Side-chain requirements of a minibinder against a Bacteroidota sigma-70 factor

The target was an RNA polymerase sigma-70 factor from Bacteroidota, possibly a single domain of it: MSDFEQIKQIKAGNIKVYESLFRSLYPGLCGYGLKILHNREVAEEMVQEVFYLLWKNRETLQINSSLNAYLYKAVYNKCLHYIEHQQVVDKYAANQMTIAAATYSTNDAMQTGELYLVYKKTLQQLPLRCRKIFQMNRTYGFKYQEIADKLSLSVKTVEADMGKALKAFRQSFAEFHMTE

The starting design was a 64-residue minibinder: MEEDVKEILEKGTPEFREAAREIFSGFLKDFKRFKNGENTDETIDRLVLYLSRHPRLLEKFENQ

Structure prediction before any mutation:
Amino acid sequence: MSDFEQIKQIKAGNIKVYESLFRSLYPGLCGYGLKILHNREVAEEMVQEVFYLLWKNRETLQINSSLNAYLYKAVYNKCLHYIEHQQVVDKYAANQMTIAAATYSTNDAMQTGELYLVYKKTLQQLPLRCRKIFQMNRTYGFKYQEIADKLSLSVKTVEADMGKALKAFRQSFAEFHMTE
Amino acid sequence: MEEDVKEILEKGTPEFREAAREIFSGFLKDFKRFKNGENTDETIDRLVLYLSRHPRLLEKFENQ
Repeated sequence: MSDFEQIKQIKAGNIKVYESLFRSLYPGLCGYGLKILHNREVAEEMVQEVFYLLWKNRETLQINSSLNAYLYKAVYNKCLHYIEHQQVVDKYAANQMTIAAATYSTNDAMQTGELYLVYKKTLQQLPLRCRKIFQMNRTYGFKYQEIADKLSLSVKTVEADMGKALKAFRQSFAEFHMTE
Repeated sequence: MEEDVKEILEKGTPEFREAAREIFSGFLKDFKRFKNGENTDETIDRLVLYLSRHPRLLEKFENQ
């Protein structure tokens, strides 16, 4: 089926053509998002949102390129917007570009890798609900009220579980900081 | 056509690479401060925030 016929059928509400497109392109689009974001769960969410919006807005859809190129560009744009929302704009971060170029070393890379392993271990050791709440807030940027709503918890419970998570990281990182 | 997609899949866009470089530079400075004795809750929380948002950037160095 040609791209024009696929687009025509999707605009007409043909859910079978839409589902076929989703199944055929989903793995490739997720692999693409993974290369950009280096986070499979978030990459899958971006791709799912792109397909959701494709279906929801199908009647007004204007595609001037191939359907494949359109979908890859849409995923790329979603990934950029995600990165921008996760990036902390900080005067301190802006000044680091010059300093990092002067001070980055192989030893720094090894030692930061060791801290990342401590982070991963601590994350894996968190109780399941604490881990989920922590990731929703810190990794995906959900506010406490949004987390409370999605998990059917009180905001005070979300705050308590975040406190447990942060305490665990503070403890494990303090133990890591043992040599001069 | 496919060259553009291949480049993005293998290397990321210039904007993505610049943002990743900027974030990693900030993490390194906080890590050096932490190593030099600045192990306050605030410094640790900033390190944890960086690691939670950008695990793939740091993972590349782990695998190198």

The site lay on helices near the target's C-terminus. Binder helix 2 laid F27 and F31 against target T112 and L115, and F34 against target F173, F176 and H177. From helix 3, L47, V48 and L51 gathered around target F173, while D41 and D45 formed salt bridges with target R170. All structures and outcomes here come from computed predictions of the interface, and no affinity was measured. Substitutions always refer to the binder, and each mutant was built on and compared with the working design, the best so far.

L47W had a negative predicted effect. The leucine in helix 3 had rested against target F173, whereas the mutant could not be docked reliably. The bulky indole probably did not fit there.

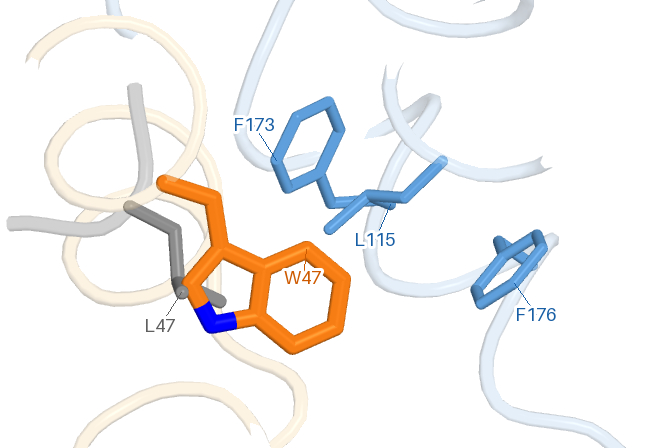
L47W overlaid on the earlier pose near target L115, F173 and F176, with the old side chain gray, the new one orange and target residues blue. Only one of the repeated predictions is pictured each time, with dashes for its possible hydrogen bonds; a bond that most other predictions lack is treated as absent in the text.

For N39V+L58M the predicted effect was positive, and this mutant became the working design. Loop residue N39 had only grazed target H177, but valine packed against both A174 and H177. In helix 3, methionine turned a marginal contact with target Y116 into real packing. The pose shifted, bringing binder F61 onto target A109 and T112, and binder E62 into a salt bridge with target K120. Either improvement in nonpolar contact could have contributed.

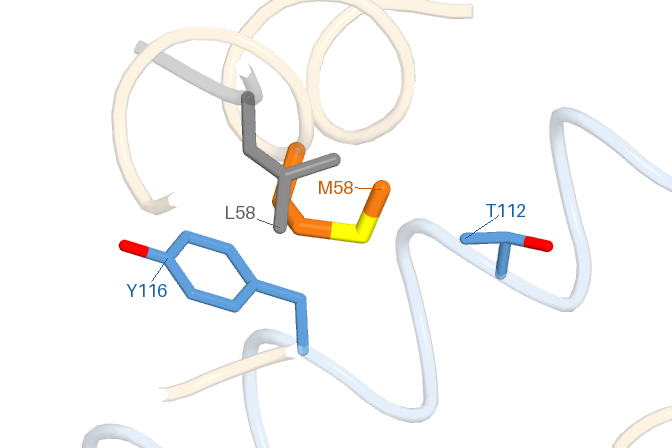
L58M beside target T112 and Y116.

D45Y+K60E was negative in its predicted effect. Tyrosine gave up the salt bridge to target R170 and leaned on L166 instead, while glutamate kept little of the lysine's packing on target A94 and M97. Losing the charge pair was a plausible cause, although the substitutions were not separated.

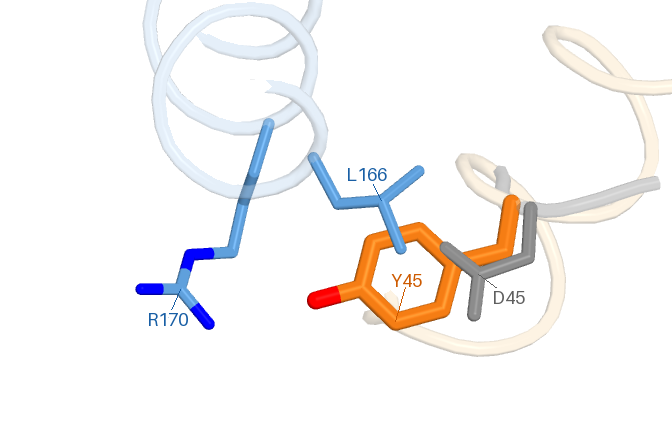
D45Y with target L166 and R170.

The predicted effect of D41Q+E59D was also negative. Glutamine still met target R170, but through a hydrogen bond in place of a salt bridge, and the shorter aspartate at 59 no longer reached target Y116. The result was consistent with R170 preferring acidic partners, though the lost reach may have mattered too.

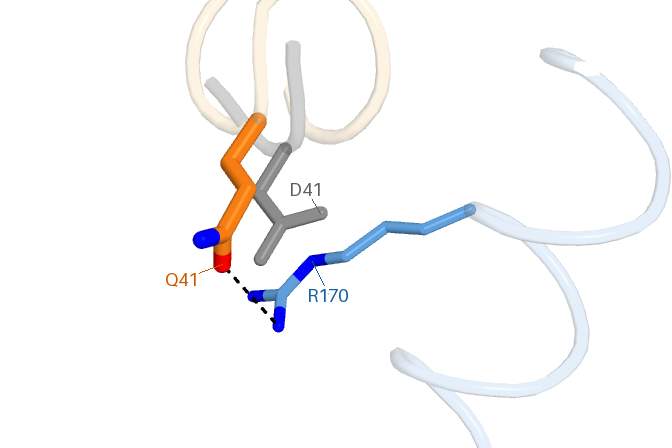
D41Q beside target R170.

K60V made no appreciable predicted difference and was not kept. Valine held on to target M97 but let go of A94. The lysine thus appeared dispensable, which cast more suspicion on D45Y in the earlier pair.

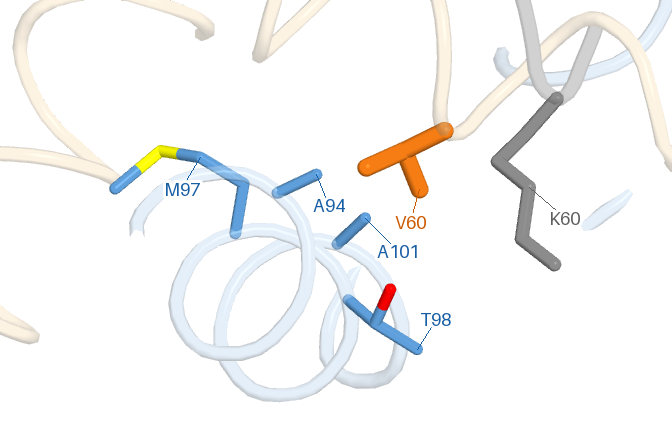
K60V near target A94, M97, T98 and A101, with the old binder overlaid on the new pose.

L47V had a strongly negative predicted effect. Where leucine had packed on target F173, valine left the binder without a dependable placement. Since both a larger and a smaller hydrophobic residue had fared worse, the position seemed to need leucine's particular size and shape.

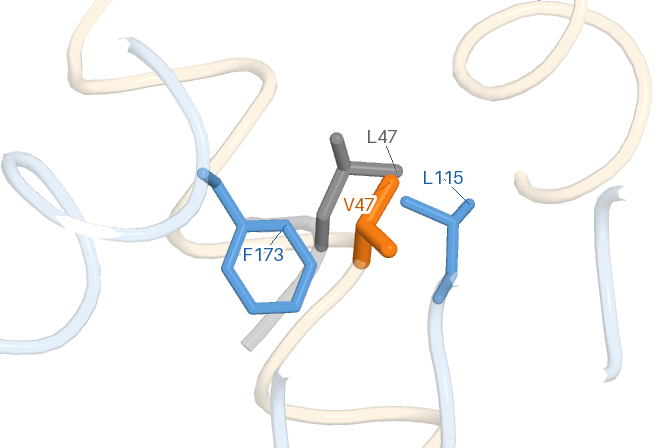
L47V near target L115 and F173.

With E22K+F24L the predicted effect was positive, and both helix 2 substitutions were carried forward. Position 22 had no lasting target contact before or after. At 24, phenylalanine had lain against target A100 and Y104, and leucine met Q96 in a shifted pose. These contacts did not explain the gain.

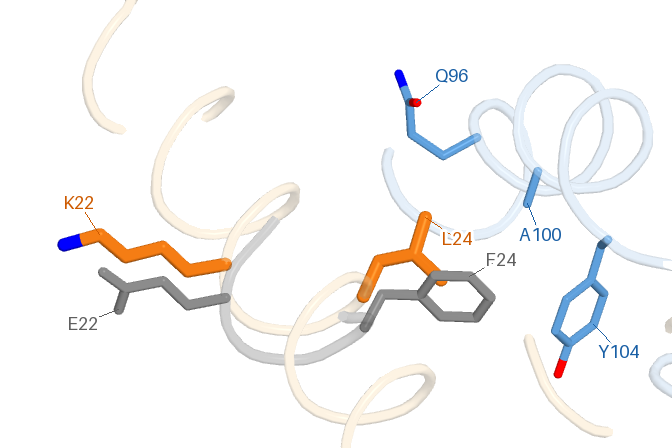
F24L and E22K, with target Q96, A100 and Y104.

G37S proved negative in prediction. Both residues only brushed target H177, but the pose moved and binder L24 lost target Q96. Glycine permits backbone angles that serine disfavors, so the loop may have needed that freedom.

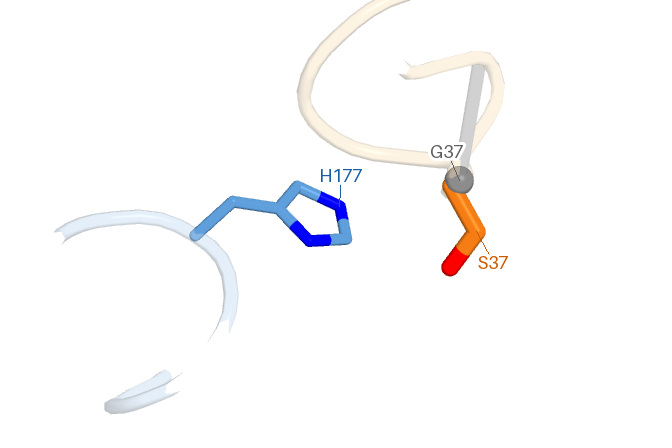
G37S beside target H177.

The predicted effect of E2V+R21T+K32Q was neutral, leaving the working design unchanged. Positions 2 and 21 stayed clear of the target, while glutamine at 32 forfeited a salt bridge with target D108. That bridge appeared inessential, unless another substitution offset its loss.

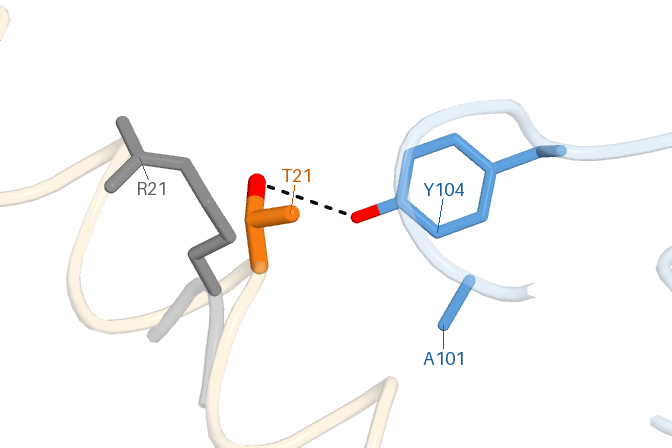
R21T with target A101 and Y104, the old binder overlaid on the new pose.

L24P+L49F produced a negative predicted effect. Proline lost the leucine's contact with target Q96, and phenylalanine at 49 remained as marginal to target R138 as leucine had been. Proline cannot donate a backbone hydrogen bond and may have distorted helix 2.

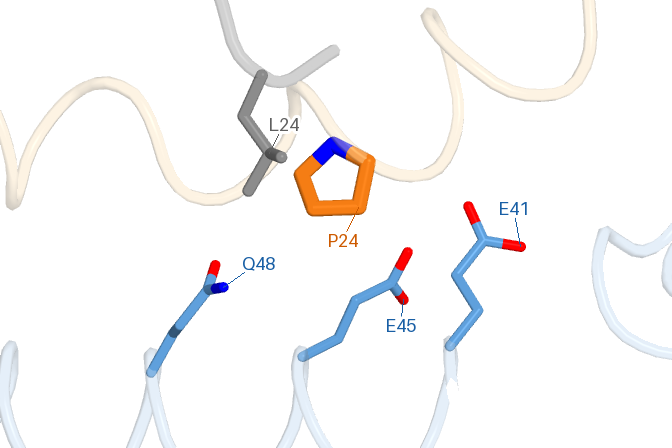
L24P with target E41, E45 and Q48, the old binder overlaid on the new pose.

For F27I+V48W+M58W the predicted effect was strongly negative. The original residues had engaged target T112, the F134, F169 and F173 cluster, and Y116, respectively, but the mutant found no reliable binding mode. Crowding by tryptophan in the aromatic recess that had held V48 was a likely, though unisolated, cause.

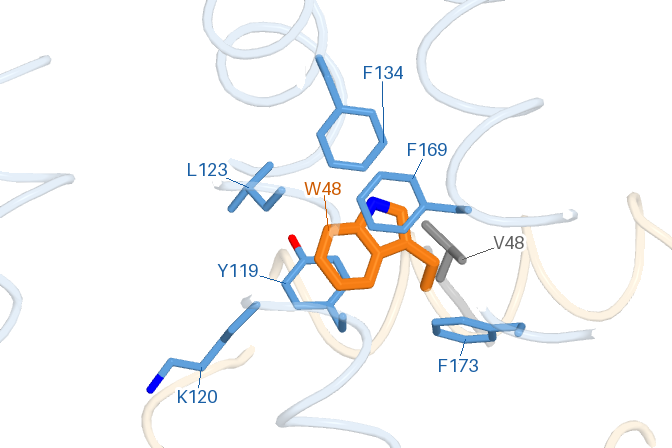
V48W overlaid on the earlier pose among target Y119, K120, L123, F134, F169 and F173.

P14K+R53Q+P55M had a positive predicted effect and became the working design. Position 14 remained away from the target, and glutamine at 53 shed the arginine's glancing contacts, including one with target R138. In helix 3, P55 had scarcely reached target D90 and Y116, whereas methionine packed against Y116, Y119, K120, L123 and T139. A long, flexible nonpolar side chain suited this groove and offered the most visible explanation, although its contribution was not tested alone.

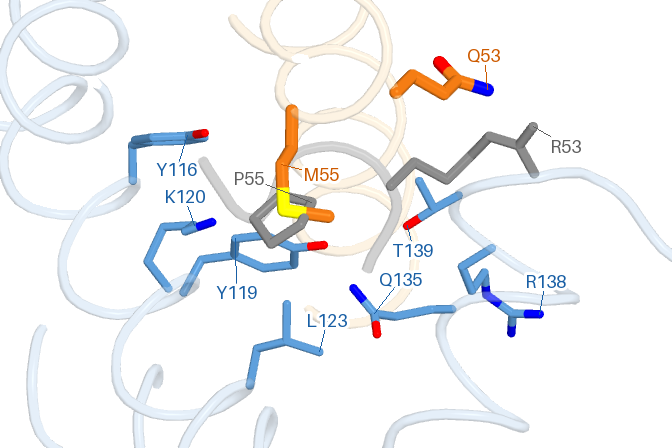
P55M and R53Q with target Y116, Y119, K120, L123, R138 and T139, the old binder overlaid on the new pose.

A large negative effect was predicted for F34H+R56P. F34 had packed against target F173, F176 and H177, with a backbone hydrogen bond to H177, and histidine retained none of this. R56 had lain on target T139 and Y140, but proline met target K35 in an altogether different pose. Either a more polar ring at 34 or a proline within helix 3 could have dislodged the binder.

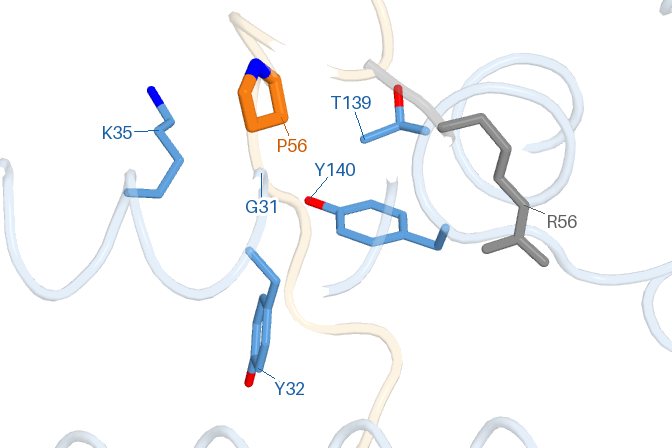
R56P with target Y32, K35, T139 and Y140, the old binder overlaid on the new pose.

L24K+S52T+H54Y likewise had a strongly negative predicted effect. Lysine abandoned the leucine's packing on target M97, A100 and Y104. Threonine preserved the serine's hydrogen bond to target Y119 and added contact with T139. Tyrosine stayed on target Y116 but lost both M97 and the histidine's hydrogen bond to the target A93 backbone. Binder F27 and L28 also lost contacts in this stretch, suggesting that the binder's hold there had loosened.

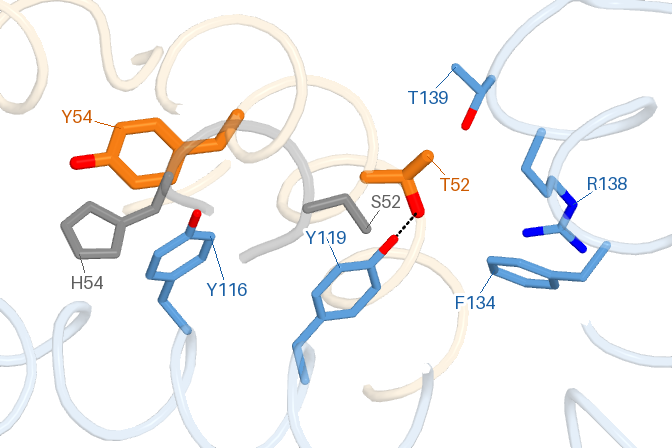
S52T and H54Y with target Y116, Y119, R138 and T139, the old binder overlaid on the new pose.

E2V on its own gave a positive predicted effect and was retained. The helix 1 glutamate had made no stable contact, and valine merely grazed target T112. Binder E59 gained packing on target Y140, while some helix 2 contacts disappeared. The contacts offered no clear reason for the benefit, which had not appeared when E2V accompanied R21T and K32Q on an earlier design.

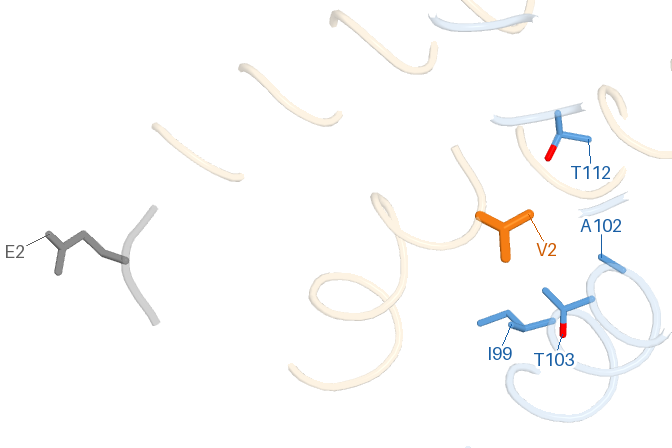
E2V with target I99, A102, T103 and T112, the old binder overlaid on the new pose.

The predicted effect of L47K+L51F was strongly negative. Both leucines had touched target F173, with L51 also meeting Y116 and Y119, and no trustworthy pose emerged without them. A charge at the sensitive position 47 was probably unfavorable, though the larger ring at 51 may have added strain.

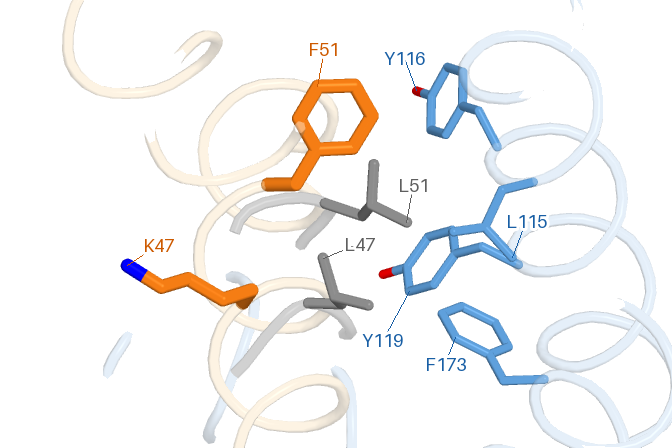
L47K and L51F overlaid on the earlier pose near target L115, Y116, Y119 and F173.

The best design overall carried E2V+P14K+E22K+F24L+N39V+R53Q+P55M+L58M. It was predicted to be far better than the start, with a confidently modelled interface, and had this sequence: MVEDVKEILEKGTKEFREAARKILSGFLKDFKRFKNGEVTDETIDRLVLYLSQHMRLMEKFENQ

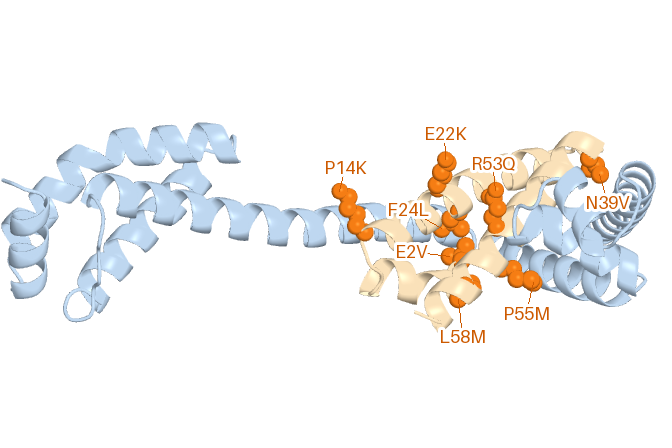
The final complex, with the target pale blue, the binder pale orange and side chains that differ from the start shown as orange spheres.

Taken together, the predictions favored a closely fitted hydrophobic core around target F173, made of binder F34, I44, L47, V48 and L51, with F27 and F31 covering target T112 and L115. Leucine at 47 was the clearest requirement. The favored designs also kept acidic residues at 41 and 45 against target R170, glycine at 37, and a hydrogen bond from binder S52 to target Y119. Gains accompanied nonpolar side chains at the margins, notably valine at 39 against target A174 and H177 and methionine at 55 against target Y119, K120 and L123. The predictions disfavored resizing position 47 and, with less certainty because these changes came in combination, adding bulk or polarity to the core, removing the acids facing R170, or introducing proline into the interface helices.